# Antibody substitutions at the surface of a Kribbella polyketide cyclase family protein

An arginine on a short helix, close to a hydrophobic valine and leucine, marked the site contacted by an antibody Fv on a Kribbella polyketide cyclase/dehydrase/lipid transport protein.

Target sequence: MQQKVYCASAAGDVYRAVSTVLGRERFWAESAPESGGAISFVLADGRTDTSPLEEAVPDRRYQLRYFGRRLTFTFTPADPGTDLTVDFDDPADAPEFVSLLLRLKASVDFGVDLRNHDAARSTSYADS

Starting Fv: VH: EVQLQQSGPELVKPGASVKISCKASGYTFTYKYINWMKQSPEKSLEWIGEIIAILDTTTDNQKFKAKATLTVDKSSSTAYMQLKSLTSEDSAVYYCARGSPEYWGQGTSVTVSS VL: DIVLTQSPASLAVSLGQRATISCRASESFGFGGPVDLQWYQQKPGQPPKVLIYAVSLRNSGVPARFSGSGSGTDFSLNIHPVEEDDIAMYFCQQYGEYSITFGGGTKLEIK

Structure prediction before any mutation:
């Protein structure tokens, strides 16, 4: 299953927003540091996972096993900007990963965090 | 309105211990790392370690492993750093900071003198 | 640990001109790993504040006159145009797999 968005930002900037701890913490997770080849996620609903990093090709591809699910980001220069693609196995996960892509676009292109940051609004909210 | 409020200045004698507090508000304390830094009078910054309550984990800079102990109190949303066996080389401003790091407390001055 | 060497230690720049601060790492960040290099501003009597993260991404609320760039072991912070409010210490920092390290700092003044 593949989902795609256009980012006005350069591929290197979008890649580093995904591949760095402060980048991930701007749109993806409450905490997401990397150690020992894995990312330690803490999500807004309190779920945690040590998600192994499977592949990192600078400015081009970033792949991890996110909460047991394979998740691959591809960053393709679009002159200008970047075509940002995510690949994942289960089509039922598409709402989650479309939300994640739009949060990433908002973060890199506009410096905006779309998350509600409200513990009472985590379970059934797409913007958690 | 994220705040990290550190305890006040400490003037202590060589060999003593001190415990610095860092009270957090305005976010879910247990979900984010608290990092500790030392800033020497010459302005150099050094990382001491990090702690995150939800994972019950710490990571320490080896240089400070015998010097500093990091703890948290979840019920008061407060992080602590205890410095022991103080010498004049420990005189510095100590910061707590949220995240990796992204938001810093106001700093705590520690002065070790006889 | 990765040693970060900043230059110059001190910089005086006229209002409206360009200030460039260099940060050199003793080795490349991780084989295939993320480039987690940040820039901080520290005004007198205040804690540091993040300006730039992940080499080139501006933190929320940071003016566009601040920009970061670099690759490999060589990174820079640019301030253009320099304004009076920019008088501060500037530090680079890396977030490594096993450690966080800081550059020695650069003092920016208006001449």
């Amino acid at each position: 299953m593949q989902q795609k968005v256009y980012c006005a930002s350069a591929a290197g900037d979008v890649y580093r927003a995904v591949s760095t701890v402060l980048g991930r913490e701007r749109f993806w997770a409450e905490s997401a540091p990397e150690s020992g080849g894995a990312i330690s996620f803490v999500l807004a609903d309190g779920r945690t996972d040590t998600s192994p990093l499977e592949e990192a090709v600078p400015d081009r591809r970033y792949q991890l096993r996110y909460f047991g699910r394979r998740l691959t980001f591809t960053f393709t220069p679009a002159d200008p900007g970047t075509d940002l693609t995510v690949d994942f196995d289960d089509p039922a996960d598409a709402p989650e990963f479309v939300s994640l892509l739009l949060r990433l676009k908002a973060s890199v292109d506009f410096g905006v965090d779309l998350r509600n940051h409200d513990a009472a609004r985590s379970t059934s909210y797409a913007d958690s | 309105e994220v705040q990290l409020q550190q305890s006040g200045p400490e003037l202590v004698k060589p060999g003593a211990s001190v415990k610095i507090s860092c009270k957090a508000s305005g976010y879910t304390f247990t979900y984010k790392y608290i990092n500790w830094m030392k800033q020497s009078p010459e302005k150099s910054l050094e990382w001491i370690g990090e702690i995150i309550a939800i994972l019950d984990t710490t990571t320490d800079n080896q240089k400070f492993k015998a010097k500093a102990t990091l703890t948290v109190d979840k019920s008061s949303s407060t992080a602590y750093m205890q410095l022991k066996s103080l010498t004049s080389e420990d005189s510095a401003v100590y910061y707590c900071a949220r995240g990796s790091p992204e938001y810093w407390g106001q700093g705590t001055s520690v002065t070790v003198s006889s | 640990d990765i040693v970060l060497t900043q230059s110059p230690a001190s910089l005086a720049v006229s209002l409206g001109q360009r200030a460039t601060i260099s940060c050199r790492a003793s080795e490349s960040f991780g084989f295939g790993g993320p480039v987690d290099l940040q820039w901080y501003q520290q005004k007198p009597g205040q804690p540091p504040k993040v300006l730039i993260y992940a080499v080139s991404l501006r933190n929320s609320g940071v003016p566009a006159r601040f920009s970061g760039s670099g690759s490999g072991t060589d990174f820079s912070l640019n301030i253009h145009p320099v304004e009076e409010d920019d008088i501060a210490m500037y530090f680079c920092q890396q977030y490594g797999e096993y450690s966080i390290t800081f550059g020695g700092g650069t003092k920016l003044e208006i001449k």

All structures and effects were computed by comparing predicted complexes, and none was measured. Binder residues carry the prefix HC (heavy chain) or LC (light chain), and unprefixed residues belong to the target. Numbering is sequential along each chain. Each design was compared with the parent sequence, the best found up to that point, and its substitutions were carried forward only where stated.

## The R26 helix and its surroundings

The first design combined LC Y53R and LC Y95N. The framework residue LC Y53 had rested against L22, G23 and R26, and LC Y95, in CDR-L3, against V21 and P33. As a variant of the parent sequence, this design was predicted to be a much weaker binder. It could not be placed reliably on the target. Losing two aromatic surfaces and bringing a positive charge near R26 may both have contributed.

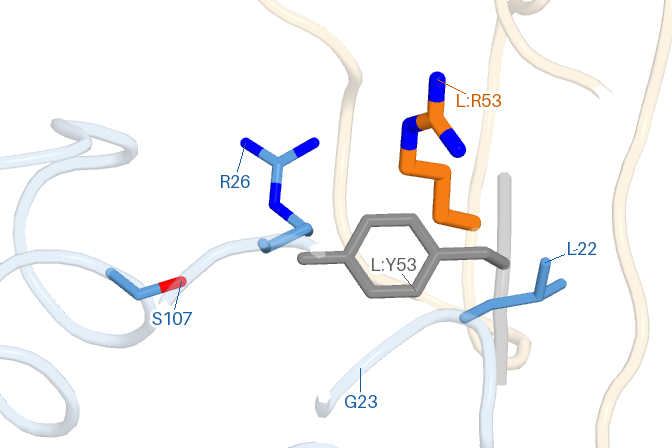
LC Y53R beside L22, G23, R26 and S107, with the old side chain in gray, the new one in orange and target residues in blue. Dashes in these pictures mark polar contacts in a single prediction; the text goes by what most predictions agree on, which may be fewer bonds.

HC Y33W and LC A54P altered a CDR-H1 tyrosine that touched S31 and P33, and a CDR-L2 alanine that lay against R16 and T20 with a backbone hydrogen bond to R16. Following these substitutions, the Fv was expected to bind far more weakly. The tryptophan kept only P33, the proline lost the hydrogen bond and most of the packing, and the salt bridge from HC E102 to R26 disappeared. Proline may have fitted poorly so close to the helix.

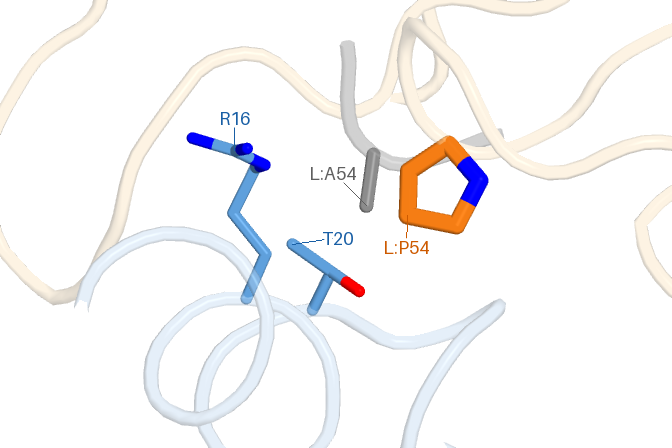
LC A54P beside R16 and T20.

The next design paired HC E102H with LC E97H. HC E102, in CDR-H3, had formed a salt bridge with R26 while lying near the like-charged E25, and LC E97 had only grazed S35 and G36. The pair appeared to leave predicted affinity much lower. HC H102 merely packed against R26, and LC H97 made no lasting contact. A new hydrogen bond from HC S100 to E25 apparently could not offset the lost charge pairing.

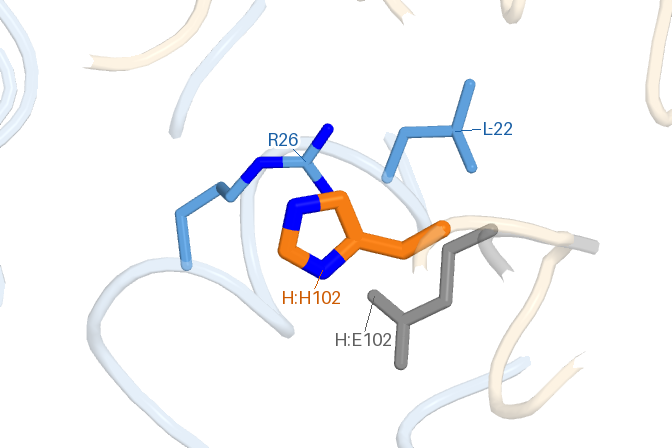
HC E102H beside L22 and R26.

LC Y53E replaced the ring over L22, G23 and R26, while LC S60T changed a serine at the fringe of G111. This variant was modelled as a far weaker binder than the parent sequence. LC E53 kept L22 and formed a salt bridge with R26, but the bridges from HC E102 to R26 and HC K32 to E30 were lost, as was the LC A54 hydrogen bond. LC T60 had no stable contact. An acid seemed a poor replacement for the ring's broad packing surface.

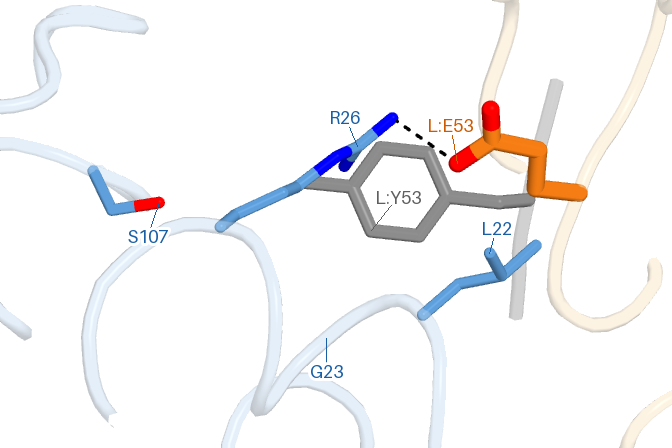
LC Y53E beside L22, G23, R26 and S107.

## CDR-L2 and CDR-H3 along the helices

LC L57I changed a leucine lying on D13 and A17, and LC E97Q neutralized the glutamate near S35 and G36. With both in place, the Fv was predicted to bind more weakly. The isoleucine kept the same partners and the glutamine had no persistent ones, so the contacts offered little explanation.

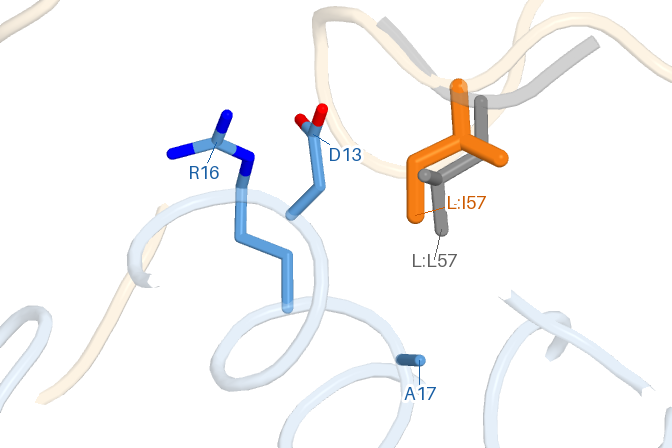
LC L57I beside D13, R16 and A17.

HC S100A removed the hydroxyl from a serine touching V21 and L22, and was accompanied by LC Y98E, at a tyrosine that brushed S35. Together they appeared to raise predicted affinity, and the design became the parent sequence. HC A100 touched only L22, LC E98 had no stable contact, and LC Y95 lost P33. Alanine may have suited the nonpolar surface better, although no added contact accounted for the gain.

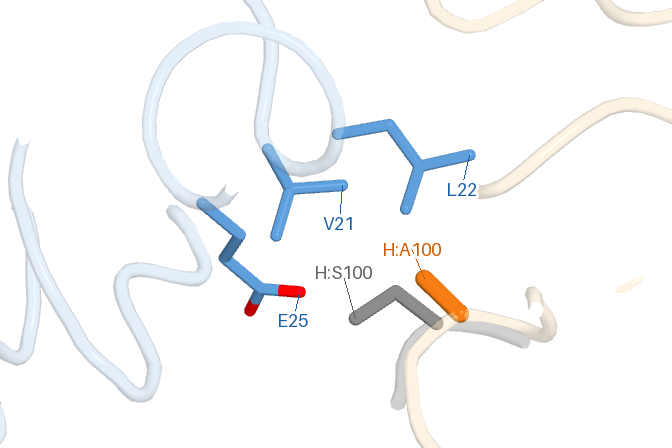
HC S100A beside V21, L22 and E25.

HC T57M and LC N59D followed. The CDR-H2 threonine had no lasting target contact, whereas the asparagine was hydrogen-bonded to R26. The resulting variant was a stronger binder in the predictions and replaced the parent sequence. LC D59 formed a salt bridge with R26, HC A100 reached V21 and LC Y95 regained P33. With HC M57 still off the target, a second carboxylate on the arginine was the likelier cause, though it was not tested alone.

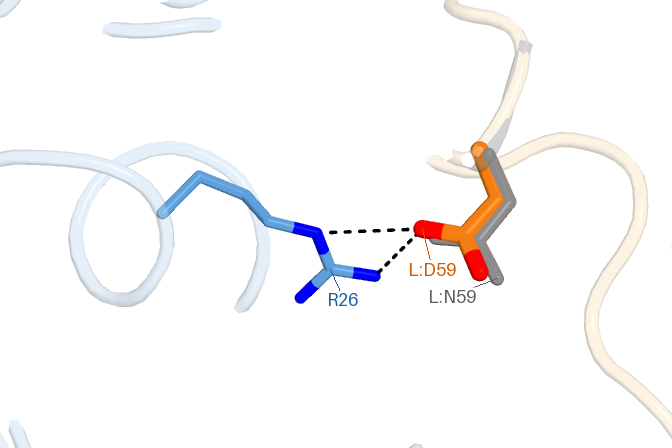
LC N59D beside R26.

LC V35A shortened a CDR-L1 valine that skimmed R16 and T20, and LC A54T enlarged the alanine lying against those same residues. After these substitutions, computed binding was much weaker. The threonine kept the backbone hydrogen bond and added L22, while LC A35 only grazed T20. CDR-L1 contacts rearranged, and HC A100 lost V21. As with proline, the result suggested little room for more than alanine at LC position 54.

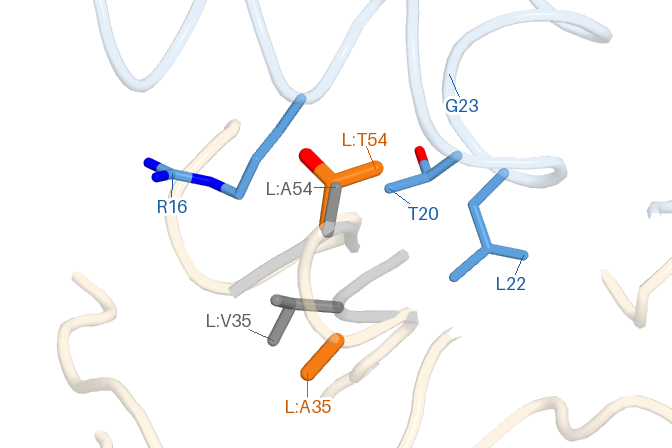
LC A54T and LC V35A beside R16, T20, L22 and G23.

## The P33 loop and the V42 strand

HC Y33T and HC I54G shrank two side chains, the first packed against S31 and P33 and the second against V42 and G46. Predicted affinity fell sharply. Neither new residue held a contact, HC L55 left V42 and T48, and HC Y31 lost its backbone hydrogen bond to S31. Removing this much bulk probably loosened the heavy chain from the strand.

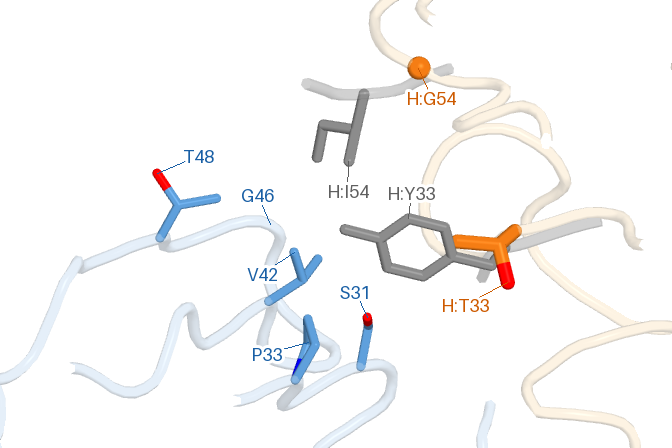
HC I54G and HC Y33T beside S31, P33, V42, G46 and T48.

Another design joined HC Y31N to HC I52M. The tyrosine had covered E30, V42, A44 and G46, with hydrogen bonds to S31 and G46, and the isoleucine had lightly touched S31 and V42. This variant was predicted to be about as effective as the parent sequence, which was retained. HC N31 kept E30, V42 and the S31 bond and gained a bond to the A44 backbone, while HC M52 brushed P33. A new hydrogen bond from HC Y33 to E25 may have helped balance the loss of HC L55 packing.

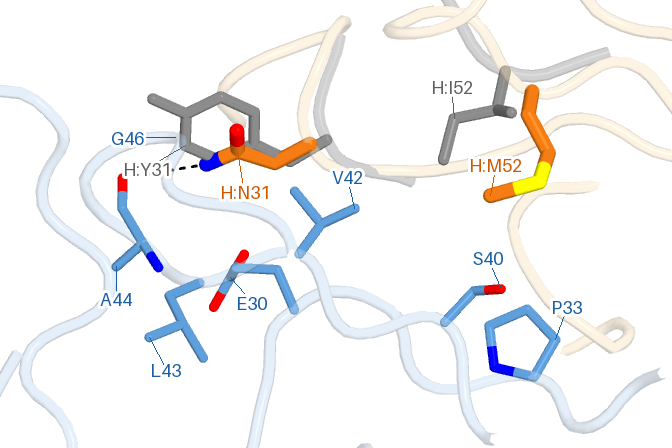
HC Y31N and HC I52M beside E30, P33, S40, V42, L43, A44 and G46.

HC Y33Q replaced the ring on S31 and P33, and LC P34G removed a CDR-L1 proline that by then rested on E34. Following this pair, the Fv was expected to bind more strongly, and it became the parent sequence. HC Q33 hydrogen-bonded to E25 and HC I52 settled on P33, although a few packing contacts were lost elsewhere. LC G34 made only glancing contacts, but its flexibility may have let LC F31 reach E34 and G37. Either substitution could have driven the gain.

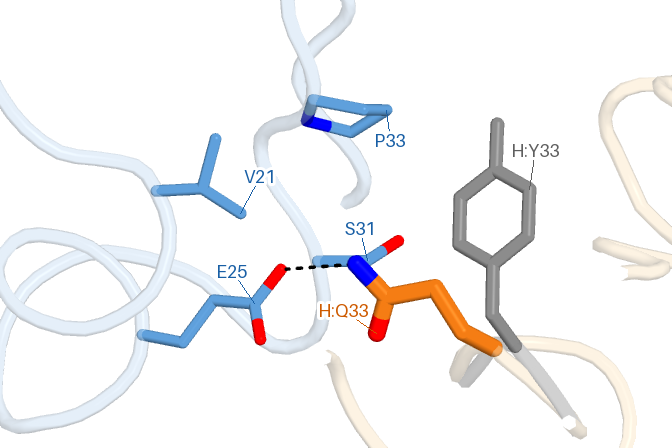
HC Y33Q beside V21, E25, S31 and P33.

HC Q33M and LC E97D changed the glutamine bonded to E25 and a glutamate that now lay against E34 and S35, hydrogen-bonded to S35 and the G36 backbone. They seemed to leave predicted affinity about where it was, and the parent sequence stood. The shorter LC D97 lost those bonds and sat near the like-charged E34. Packing of HC M33 on S31 and P33, and a backbone hydrogen bond from HC A100 to E25, may have compensated.

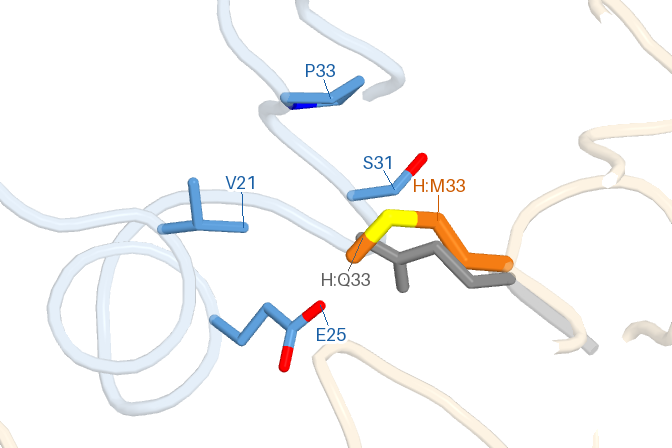
HC Q33M beside V21, E25, S31 and P33.

## CDR-L1 at the V21 and L22 backbone

LC D36F was combined with LC L57R. The aspartate had touched T20 and V21 and hydrogen-bonded to the backbone of V21 and L22, despite lying near E34, and the leucine had covered D13 and A17. This variant was computed to be a much weaker binder. LC F36 packed on T20, V21 and L22 without either bond, and LC R57 swung away to V108. Nonpolar contact apparently could not replace the backbone bonds, although the displaced arginine may also have mattered.

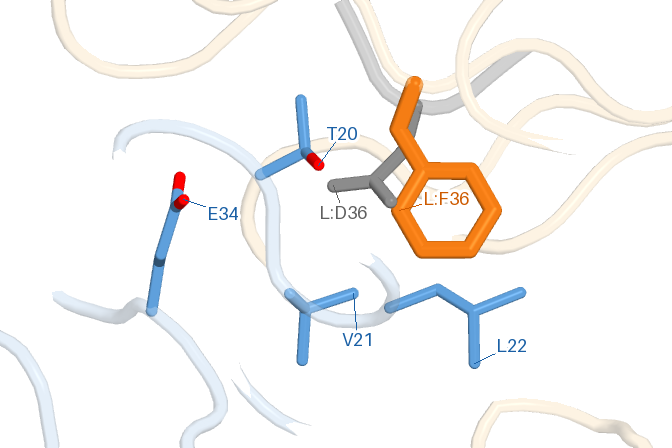
LC D36F beside T20, V21, L22 and E34.

LC D36Y changed the same backbone-bonded aspartate, and LC Y53I the tyrosine on L22, G23 and R26. With these substitutions, modelled binding was far weaker. LC Y36 packed on T20, V21 and L22 but made no hydrogen bonds, LC I53 missed G23, and HC E102 lost its salt bridge. Like glutamate, isoleucine may have failed to keep the residues around R26 in position.

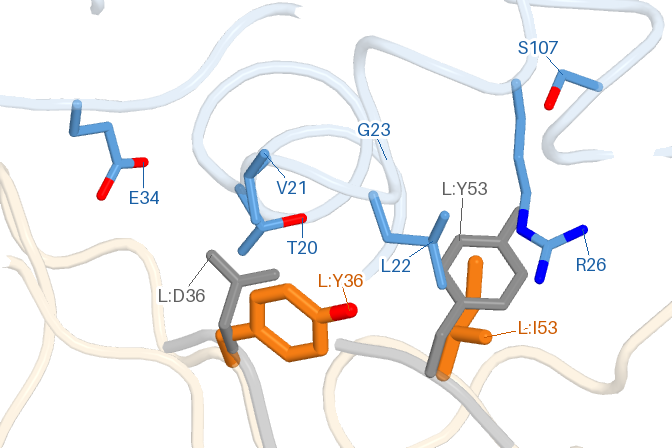
LC D36Y and LC Y53I beside T20, V21, L22, G23, R26, E34 and S107.

LC D36Y was also paired with LC G32A, at a glycine whose backbone hydrogen-bonded to Y15. This combination appeared to leave predicted affinity lower. The alanine preserved its bond, and the tyrosine touched T20, L22 and E34 and hydrogen-bonded to E34. The bonds to the V21 and L22 backbone were again absent, a plausible shared cause in all three designs lacking the aspartate.

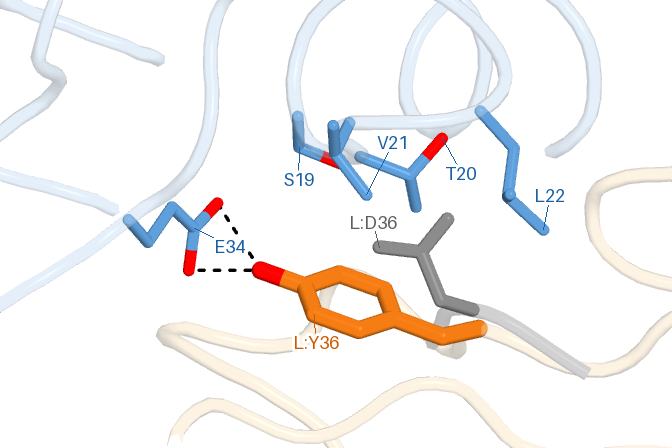
LC D36Y beside S19, T20, V21, L22 and E34.

## The resulting interface

The best design carried HC Y33Q, T57M and S100A with LC P34G, N59D and Y98E. Its interface was modelled with confidence, and it was predicted to bind far more strongly than the starting Fv.

Final Fv: VH: EVQLQQSGPELVKPGASVKISCKASGYTFTYKQINWMKQSPEKSLEWIGEIIAILDMTTDNQKFKAKATLTVDKSSSTAYMQLKSLTSEDSAVYYCARGAPEYWGQGTSVTVSS VL: DIVLTQSPASLAVSLGQRATISCRASESFGFGGGVDLQWYQQKPGQPPKVLIYAVSLRDSGVPARFSGSGSGTDFSLNIHPVEEDDIAMYFCQQYGEESITFGGGTKLEIK

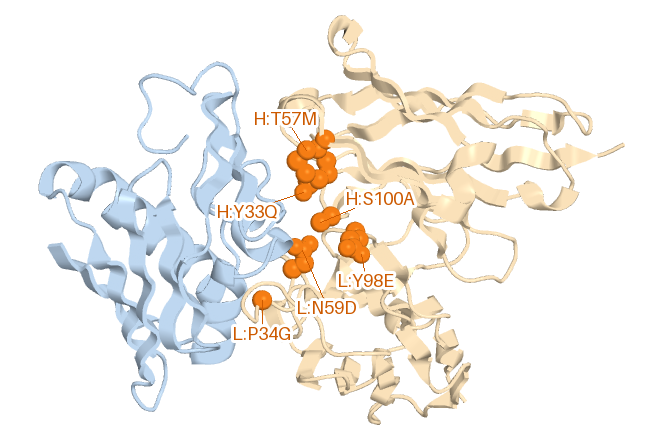
The final complex, with the target in pale blue, the binder in pale orange and side chains that differ from the start as orange spheres.

Because substitutions came in pairs, the preferences at single positions remained inferences. The predictions favored acids at HC 102 and LC 59 to pair with R26, tyrosine at LC 53 over L22 and G23, and aspartate at LC 36 to bond to the V21 and L22 backbone. They also favored alanine at LC 54, leucine at LC 57 and hydrophobic bulk at HC 54 against V42. HC 31 accommodated tyrosine or asparagine, and HC 33 accommodated glutamine bonded to E25 or methionine packed on P33. The changes to avoid, by the same predictions, were aromatic rings at LC 36, larger residues at LC 54, loss of the LC 53 ring or the HC 102 charge, and shrinking HC 33 and HC 54 together.